Nanobody mutations against an HK97 gp10 family phage protein

Target, an HK97 gp10 family phage protein from the TACK group (possibly one domain of it): MSRLTEVLKLVREILGEHEPIIEVIEHSLRDDREYLNIKMTIERKNAVIMIREYVREGNIVAYGYYFRTAGHEEWWDNRPHHREVPTYPDHEHVDGKIEPLKGRSIEEFLRHLGELLEE

Starting nanobody: QVQLVESGGGLVQAGGSLRLSCAASGSTSGIFAMGWYRQAPGKQREVVATSFNGVPPFYADSVKGRFTISRDNDKNTVDLQMNNLKPEDTADYYCRALQYLEDPSFGAYWGQGTQVTVSS

Modelled complex:
Amino acid sequence: MSRLTEVLKLVREILGEHEPIIEVIEHSLRDDREYLNIKMTIERKNAVIMIREYVREGNIVAYGYYFRTAGHEEWWDNRPHHREVPTYPDHEHVDGKIEPLKGRSIEEFLRHLGELLEE
Amino acid sequence: QVQLVESGGGLVQAGGSLRLSCAASGSTSGIFAMGWYRQAPGKQREVVATSFNGVPPFYADSVKGRFTISRDNDKNTVDLQMNNLKPEDTADYYCRALQYLEDPSFGAYWGQGTQVTVSS
């Protein structure tokens, strides 16, 4: 089972009630390496979500999870830029600020979005 | 890696119109969103309008029906047509762009800003 398939199952399970429109921007799978870039929109909430992962040997080596609505922008990634945060290299960008990451899995990100979308 | 240059700001009377333009240059491949933010003196920077690839534009409530964002992906430009301007629209207006980076994260860029002043 590809990582793309796993991610799409999680999206359906966690955000399915919001009826996201899903577009696979890019997907490559070769040997034990997988790259995915997924865009999702939730029209009722004017929300845009982007999920990018680089997977090697079954491990998520790098990720970028993006979320934006009218008054909120947030993304989680593990780029080694912000040594000042206690979760380095994992961190989040919230409305232009760098903050320690509360979680780091796609499942945690999606559940976090589910909470934000219930407002 | 991406430079944003705004233009089109100036002084205008209330009820008037202005068109702002922003051009992206440098390593512009992978830009997936461009938009406009503004900051009035003593206030926080706020979103005005954004254009994301493949979705309808977003507008702040305060500008809906008066402002129109348009984007030209071939020229890497984003424009903001501002109609029926009000004194409360007075601010520095900043262009922003979002880009897919080579690793699976995102880049965010700001222009230097262009001043809009709307007189009573």

The site lay mostly on target strands, where Val48, Met50, Tyr54, Tyr66 and Trp75 offered nonpolar surface among the charged Arg52, Arg68, Glu73 and Asp77. Target loops added Ala70, Arg79 and His81. The nanobody bound mainly through CDR3 in the starting model, with support from CDR1 and CDR2. Numbering is sequential along each chain, without an antibody scheme.

No nanobody here was made or assayed; all structures and binding effects were computed. Each trial mutated the incumbent, the best design up to that point.

Trial 1. F52I+A108E gave a much higher predicted affinity and became the incumbent. In CDR2, the smaller, branched Ile52 kept the phenylalanine's contacts with target Tyr66 and Arg68 but gave up Val48. In CDR3, Glu108 lay against target Trp75, as alanine had. Binder Leu98 also gained Trp75, so the loops may have settled more snugly, though neither mutation could be credited alone.

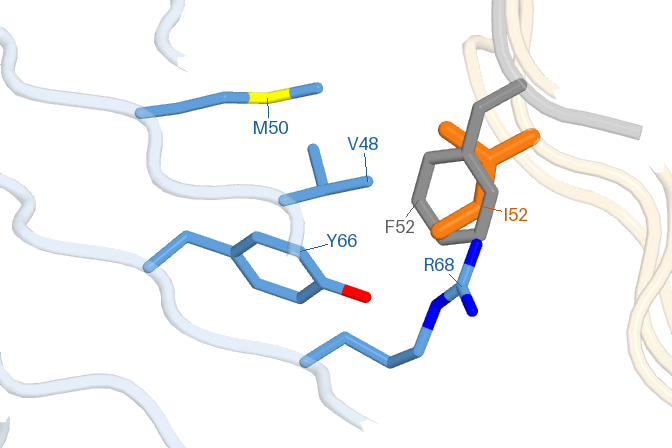
F52I with target Val48, Met50, Tyr66 and Arg68, showing the old side chain in gray, the new in orange and target residues in blue. Dashes in these pictures mark polar contacts in a single prediction; the text goes by what most predictions agree on, which may be fewer bonds.

Trial 2. L98V scored far below the incumbent. Leu98 in CDR3 had rested on target Tyr66 and Trp75, whereas valine only grazed Tyr66 and Glu73. Binder Ile52 lost Tyr66 too. Valine is hydrophobic but one carbon shorter, and it probably lacked the reach to cover both rings.

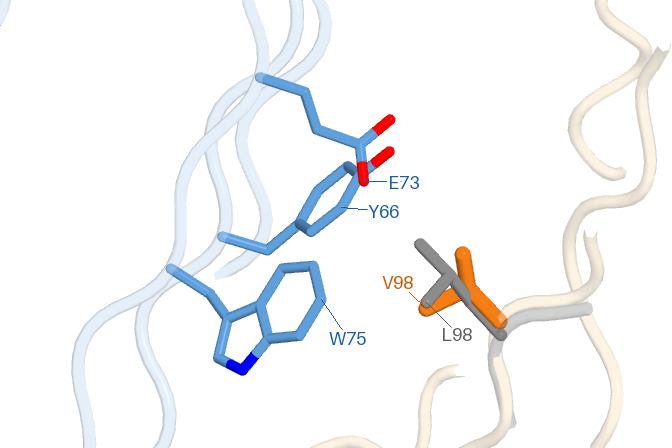
L98V with target Tyr66, Glu73 and Trp75.

Trial 3. With F32L+Y100L+P104A the modelled interface improved, and all three were carried forward. Leu32 in CDR1 still met target Met50 and Tyr66, while Leu100 kept Arg52 and let go of Met50. Ala104 retained the proline's packing on target Tyr54, Ala62 and Tyr63, but its backbone hydrogen-bonded to Arg52 instead of Gly64. Removing the proline ring may have let CDR3 relax, although the three effects were not separated here.

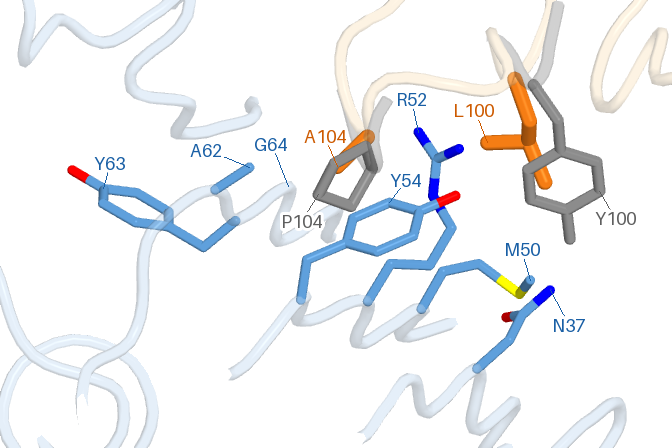
P104A and Y100L with target Asn37, Met50, Arg52, Tyr54, Ala62, Tyr63 and Gly64.

Trial 4. S105G was predicted to bind better and became the incumbent. Glycine preserved the backbone hydrogen bond to target Arg52 while dropping the serine's contacts with Asp77 and Arg79. The gain came without new contacts, so it may have reflected less crowding or a backbone shape that glycine adopts more easily.

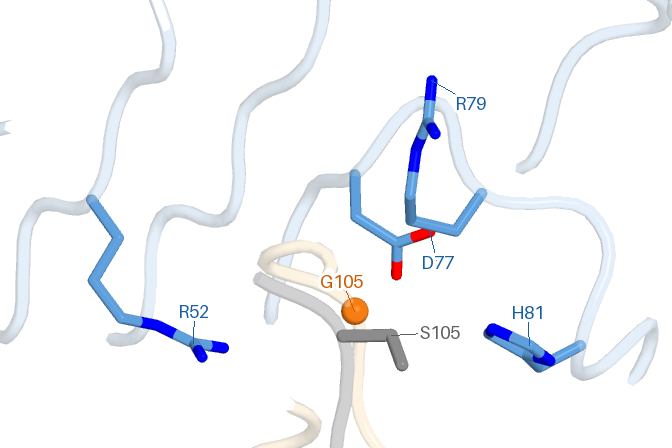
S105G with target Arg52, Asp77, Arg79 and His81.

Trial 5. D103K+F106T scored far below the incumbent, and the variant could not be placed reliably on the target. Asp103 had touched target Arg79 and hydrogen-bonded to His81, so lysine brought a positive charge to an already basic loop. Threonine removed the ring that had spanned target Gly64, Tyr66, Trp75 and Asp77. Either change could have been responsible.

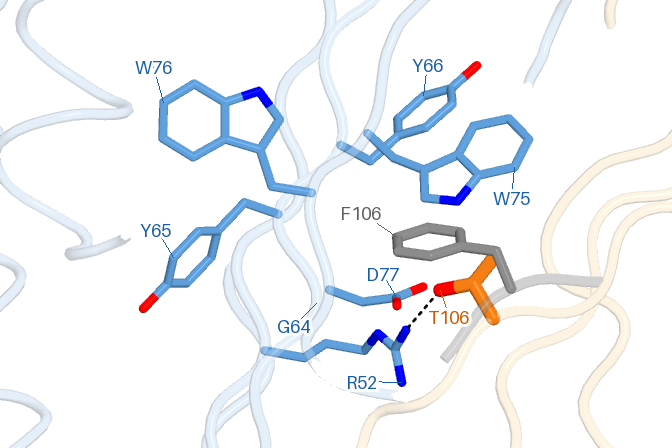
F106T with target Arg52, Gly64, Tyr65, Tyr66, Trp75, Trp76 and Asp77.

Trial 6. For L98Y+L100Y, predicted affinity was much lower and the binding mode was uncertain. The leucines had covered target Tyr66 and Trp75 from position 98 and Arg52 from position 100. Earlier designs had accommodated Tyr100, which made crowding by Tyr98 the likelier cause, though not an established one.

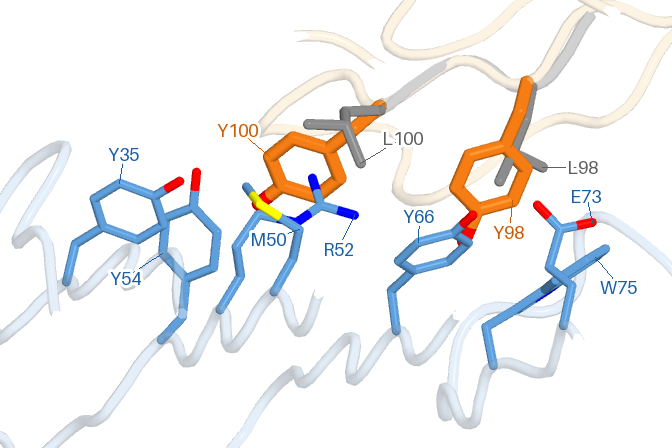
L98Y and L100Y laid onto the earlier design's pose, with target Tyr35, Met50, Arg52, Tyr54, Tyr66, Glu73 and Trp75.

Trial 7. L100D was predicted to bind far worse, with no dependable model of the complex. An acid beside target Arg52 might seem to promise a salt bridge, but arginine also offers a flat face and an aliphatic stem for packing. Leucine and tyrosine had both lain against that residue, and the short, strongly hydrated aspartate probably could not do the same.

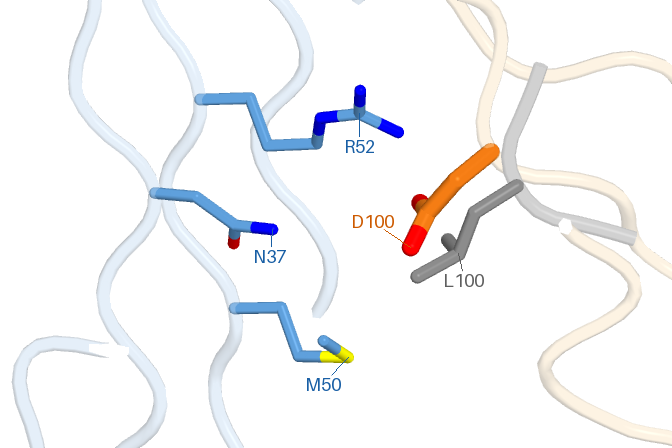
L100D with target Asn37, Met50 and Arg52.

Trial 8. Under L98S+L101F the modelled interface deteriorated severely, leaving no convincing bound arrangement. Small, polar serine removed the cover on target Tyr66 and Trp75. Leu101 had touched target His81 and made a backbone hydrogen bond to Arg52, which phenylalanine could in principle keep. Given L98V, the serine may have been enough to explain the loss.

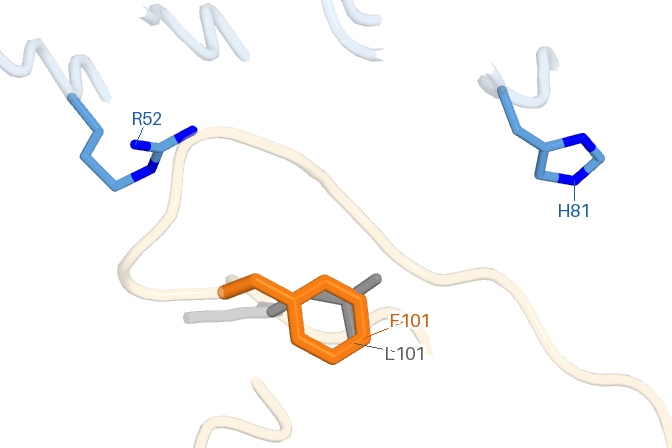
L101F with target Arg52 and His81.

Trial 9. F106V gave a far lower predicted affinity. Of the phenylalanine's target partners, Gly64, Tyr66, Trp75 and Asp77, valine kept only Trp75, and binder Ile52 again lost Tyr66. Glycine in a strand leaves an open patch that a flat ring can fill, and valine was apparently too small for it.

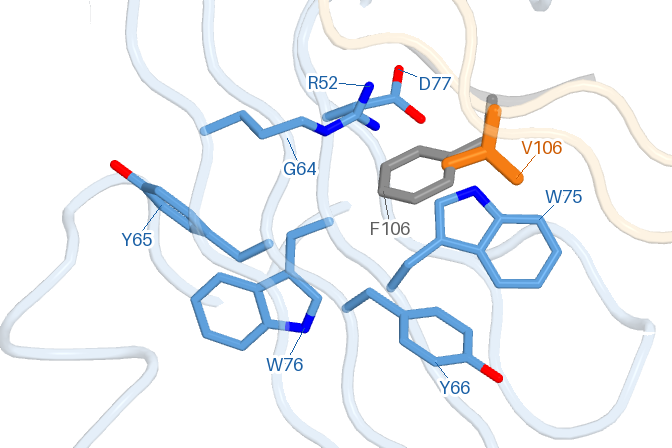
F106V with target Arg52, Gly64, Tyr65, Tyr66, Trp75, Trp76 and Asp77.

Trial 10. F58L scored above the incumbent and replaced it. In CDR2, Phe58 had leaned on the target loop at Ala70 and Gly71, while leucine met the strand residues Asn46 and Arg68. Its flexible side chain may have fitted better beside the arginine. Farther away, binder Asp103 gained a backbone hydrogen bond to target Arg79.

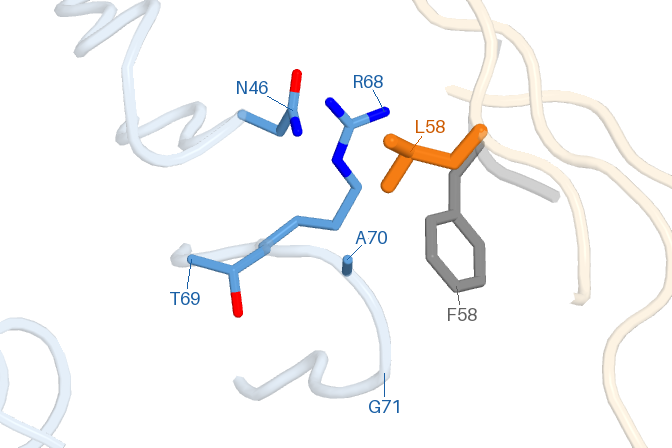
F58L with target Asn46, Arg68, Thr69, Ala70 and Gly71.

Trial 11. F106D was predicted to bind much worse, and its position on the target was unresolved. It took away the ring lying over target Gly64, Tyr66 and Trp75 and introduced a negative charge near Asp77. Lost packing probably mattered here as it had with valine, perhaps compounded by repulsion.

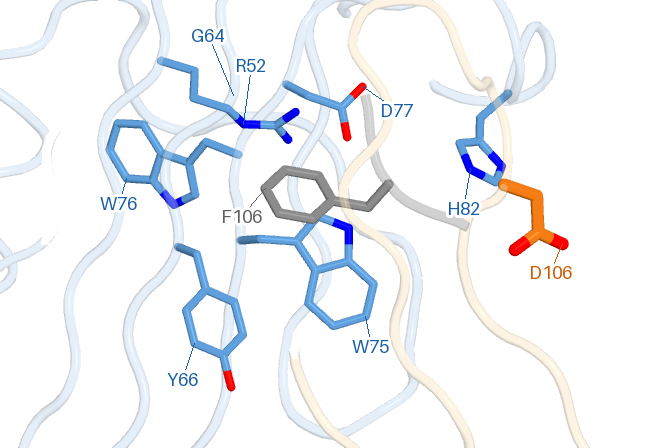
F106D laid onto the earlier design's pose, with target Arg52, Gly64, Tyr66, Trp75, Trp76, Asp77 and His82.

Trial 12. L32Y+V55M+G105D lowered predicted affinity sharply and yielded no reliable complex. All three enlarged an interface residue: Leu32 on target Met50 and Tyr66, Val55 on Val48, and Gly105 at Arg52. Asp105 would also have put an acid where serine once touched target Asp77. Crowding or repulsion was plausible, but the cause was not isolated.

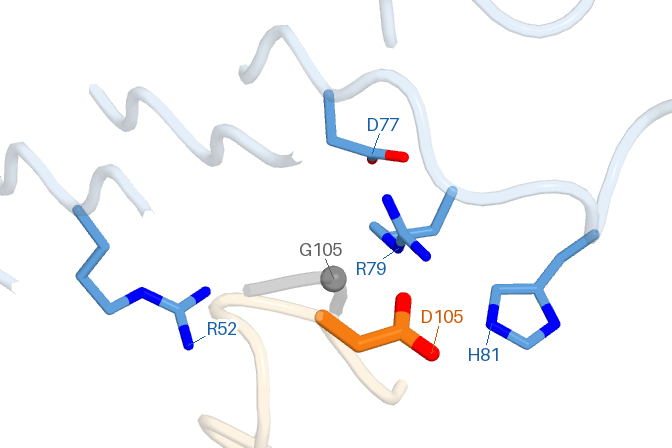
G105D laid onto the earlier design's pose, with target Arg52, Asp77, Arg79 and His81.

Trial 13. L58F+A104P+E108A scored far below the incumbent, without a trustworthy binding mode. It restored three starting residues, replacing the leucine on target Asn46 and Arg68, the alanine bonded to Arg52, and a glutamate that by then only brushed Trp75. All three had sat in the starting interface, so their fit seemed to depend on the surrounding mutations.

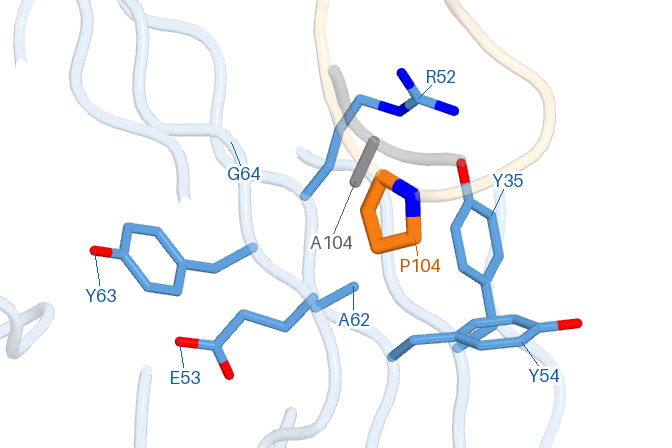
A104P with target Tyr35, Arg52, Glu53, Tyr54, Ala62, Tyr63 and Gly64.

Trial 14. The modelled interface deteriorated greatly with R96N+L100F+G105P, and no clear placement emerged. Neutral Asn96 could not keep the salt bridge to target Glu73, and Phe100 added bulk at Arg52. Proline would have stiffened the backbone at 105, where glycine had hydrogen-bonded to that same arginine. The damage could not be apportioned among them.

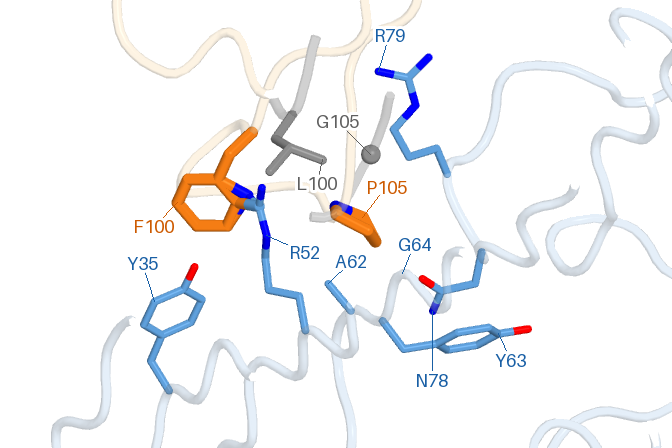
G105P and L100F with target Tyr35, Arg52, Ala62, Tyr63, Gly64, Asn78 and Arg79.

Trial 15. L98M+D103Y+F106A was predicted to bind far worse, and the model gave no firm orientation. Tyr103 removed the charge behind a salt bridge to target Arg79, and Ala106 stripped the ring from Tyr66 and Trp75. Those losses could have masked any effect of methionine, a plausible substitute for Leu98 on the same two aromatics.

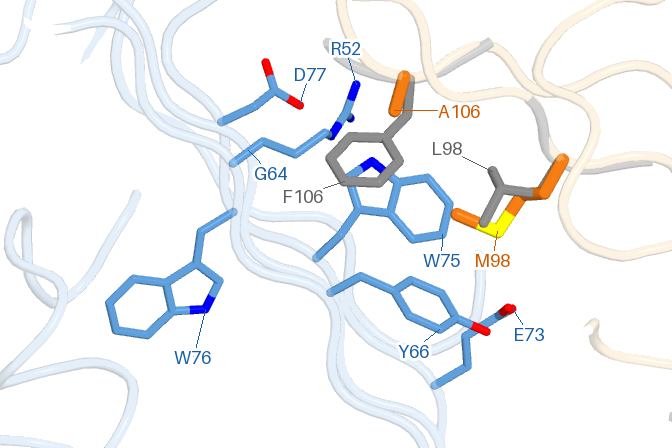
F106A and L98M laid onto the earlier design's pose, with target Arg52, Gly64, Tyr66, Glu73, Trp75, Trp76 and Asp77.

Trial 16. With L98A, predicted affinity was much lower. Alanine lost both target Tyr66 and Trp75 and made only glancing contact with Glu73. New contacts elsewhere, including a hydrogen bond from binder Thr50 to target Arg68, did not compensate. As with valine, insufficient reach was the likely reason.

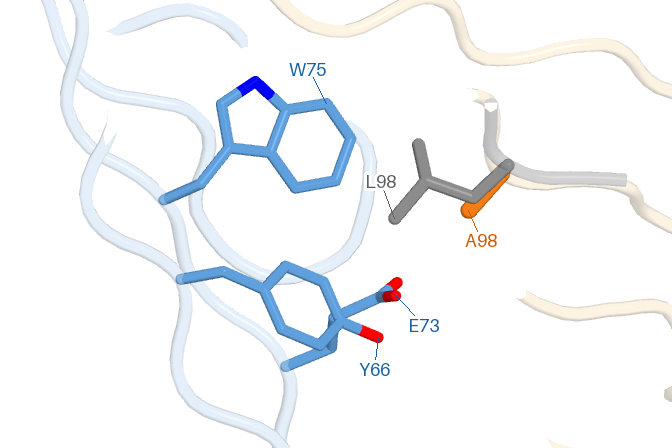
L98A with target Tyr66, Glu73 and Trp75.

Trial 17. A104P alone scored far below the incumbent. Proline regained its backbone hydrogen bond with target Gly64 and packed more widely, but lost the alanine's bond to Arg52. Backbone bonds from binder Glu102 to target Tyr54 and from Asp103 to Arg79 also disappeared, and binder Arg96 came close to the like-charged target Arg68. The rigid ring probably shifted the loop, suggesting that P104A had contributed in trial 3.

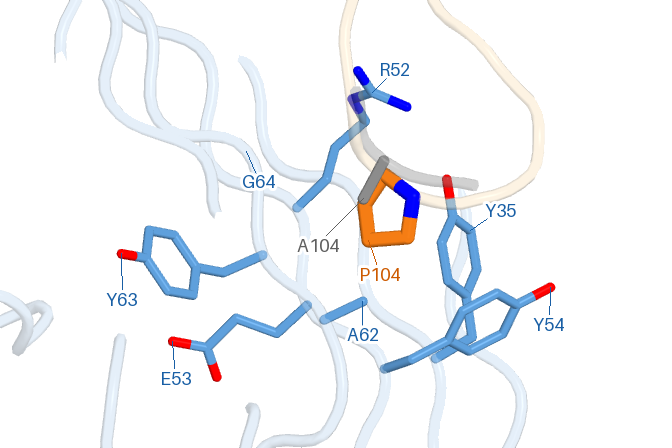
A104P with target Tyr35, Arg52, Glu53, Tyr54, Ala62, Tyr63 and Gly64.

The best design came from trial 10 and carried F32L+F52I+F58L+Y100L+P104A+S105G+A108E. It was predicted to bind far better than the starting nanobody, with a confidently modelled interface.

Final nanobody: QVQLVESGGGLVQAGGSLRLSCAASGSTSGILAMGWYRQAPGKQREVVATSINGVPPLYADSVKGRFTISRDNDKNTVDLQMNNLKPEDTADYYCRALQLLEDAGFGEYWGQGTQVTVSS

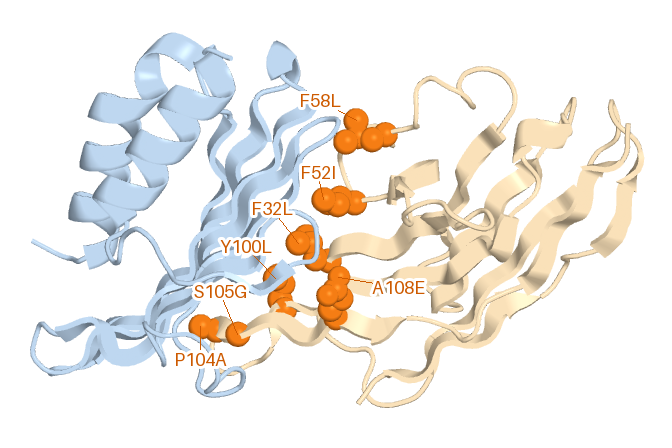
The final complex, with the target in pale blue, the binder in pale orange and side chains that differ from the start as orange spheres.

Against this target, the predictions favored thorough cover of Tyr66 and Trp75 by binder Leu98 and Phe106. Smaller side chains at either position were heavily penalized, even hydrophobic ones. At target Arg52 they favored a packing residue such as Leu100 over an acid, together with backbone hydrogen bonds from binder Leu101, Ala104 and Gly105. That stretch did best with small residues, and proline at 104 was the clearest thing to avoid there.

Around this core, the favored design placed aliphatic side chains at binder positions 32, 52 and 58, against target Met50, Val48, Tyr66 and Arg68. Of those three, only Leu58 was tested singly. It also kept salt bridges from binder Arg96 to target Glu73 and from binder Asp103 to target Arg79. Both look worth preserving, although they were only ever removed alongside other mutations.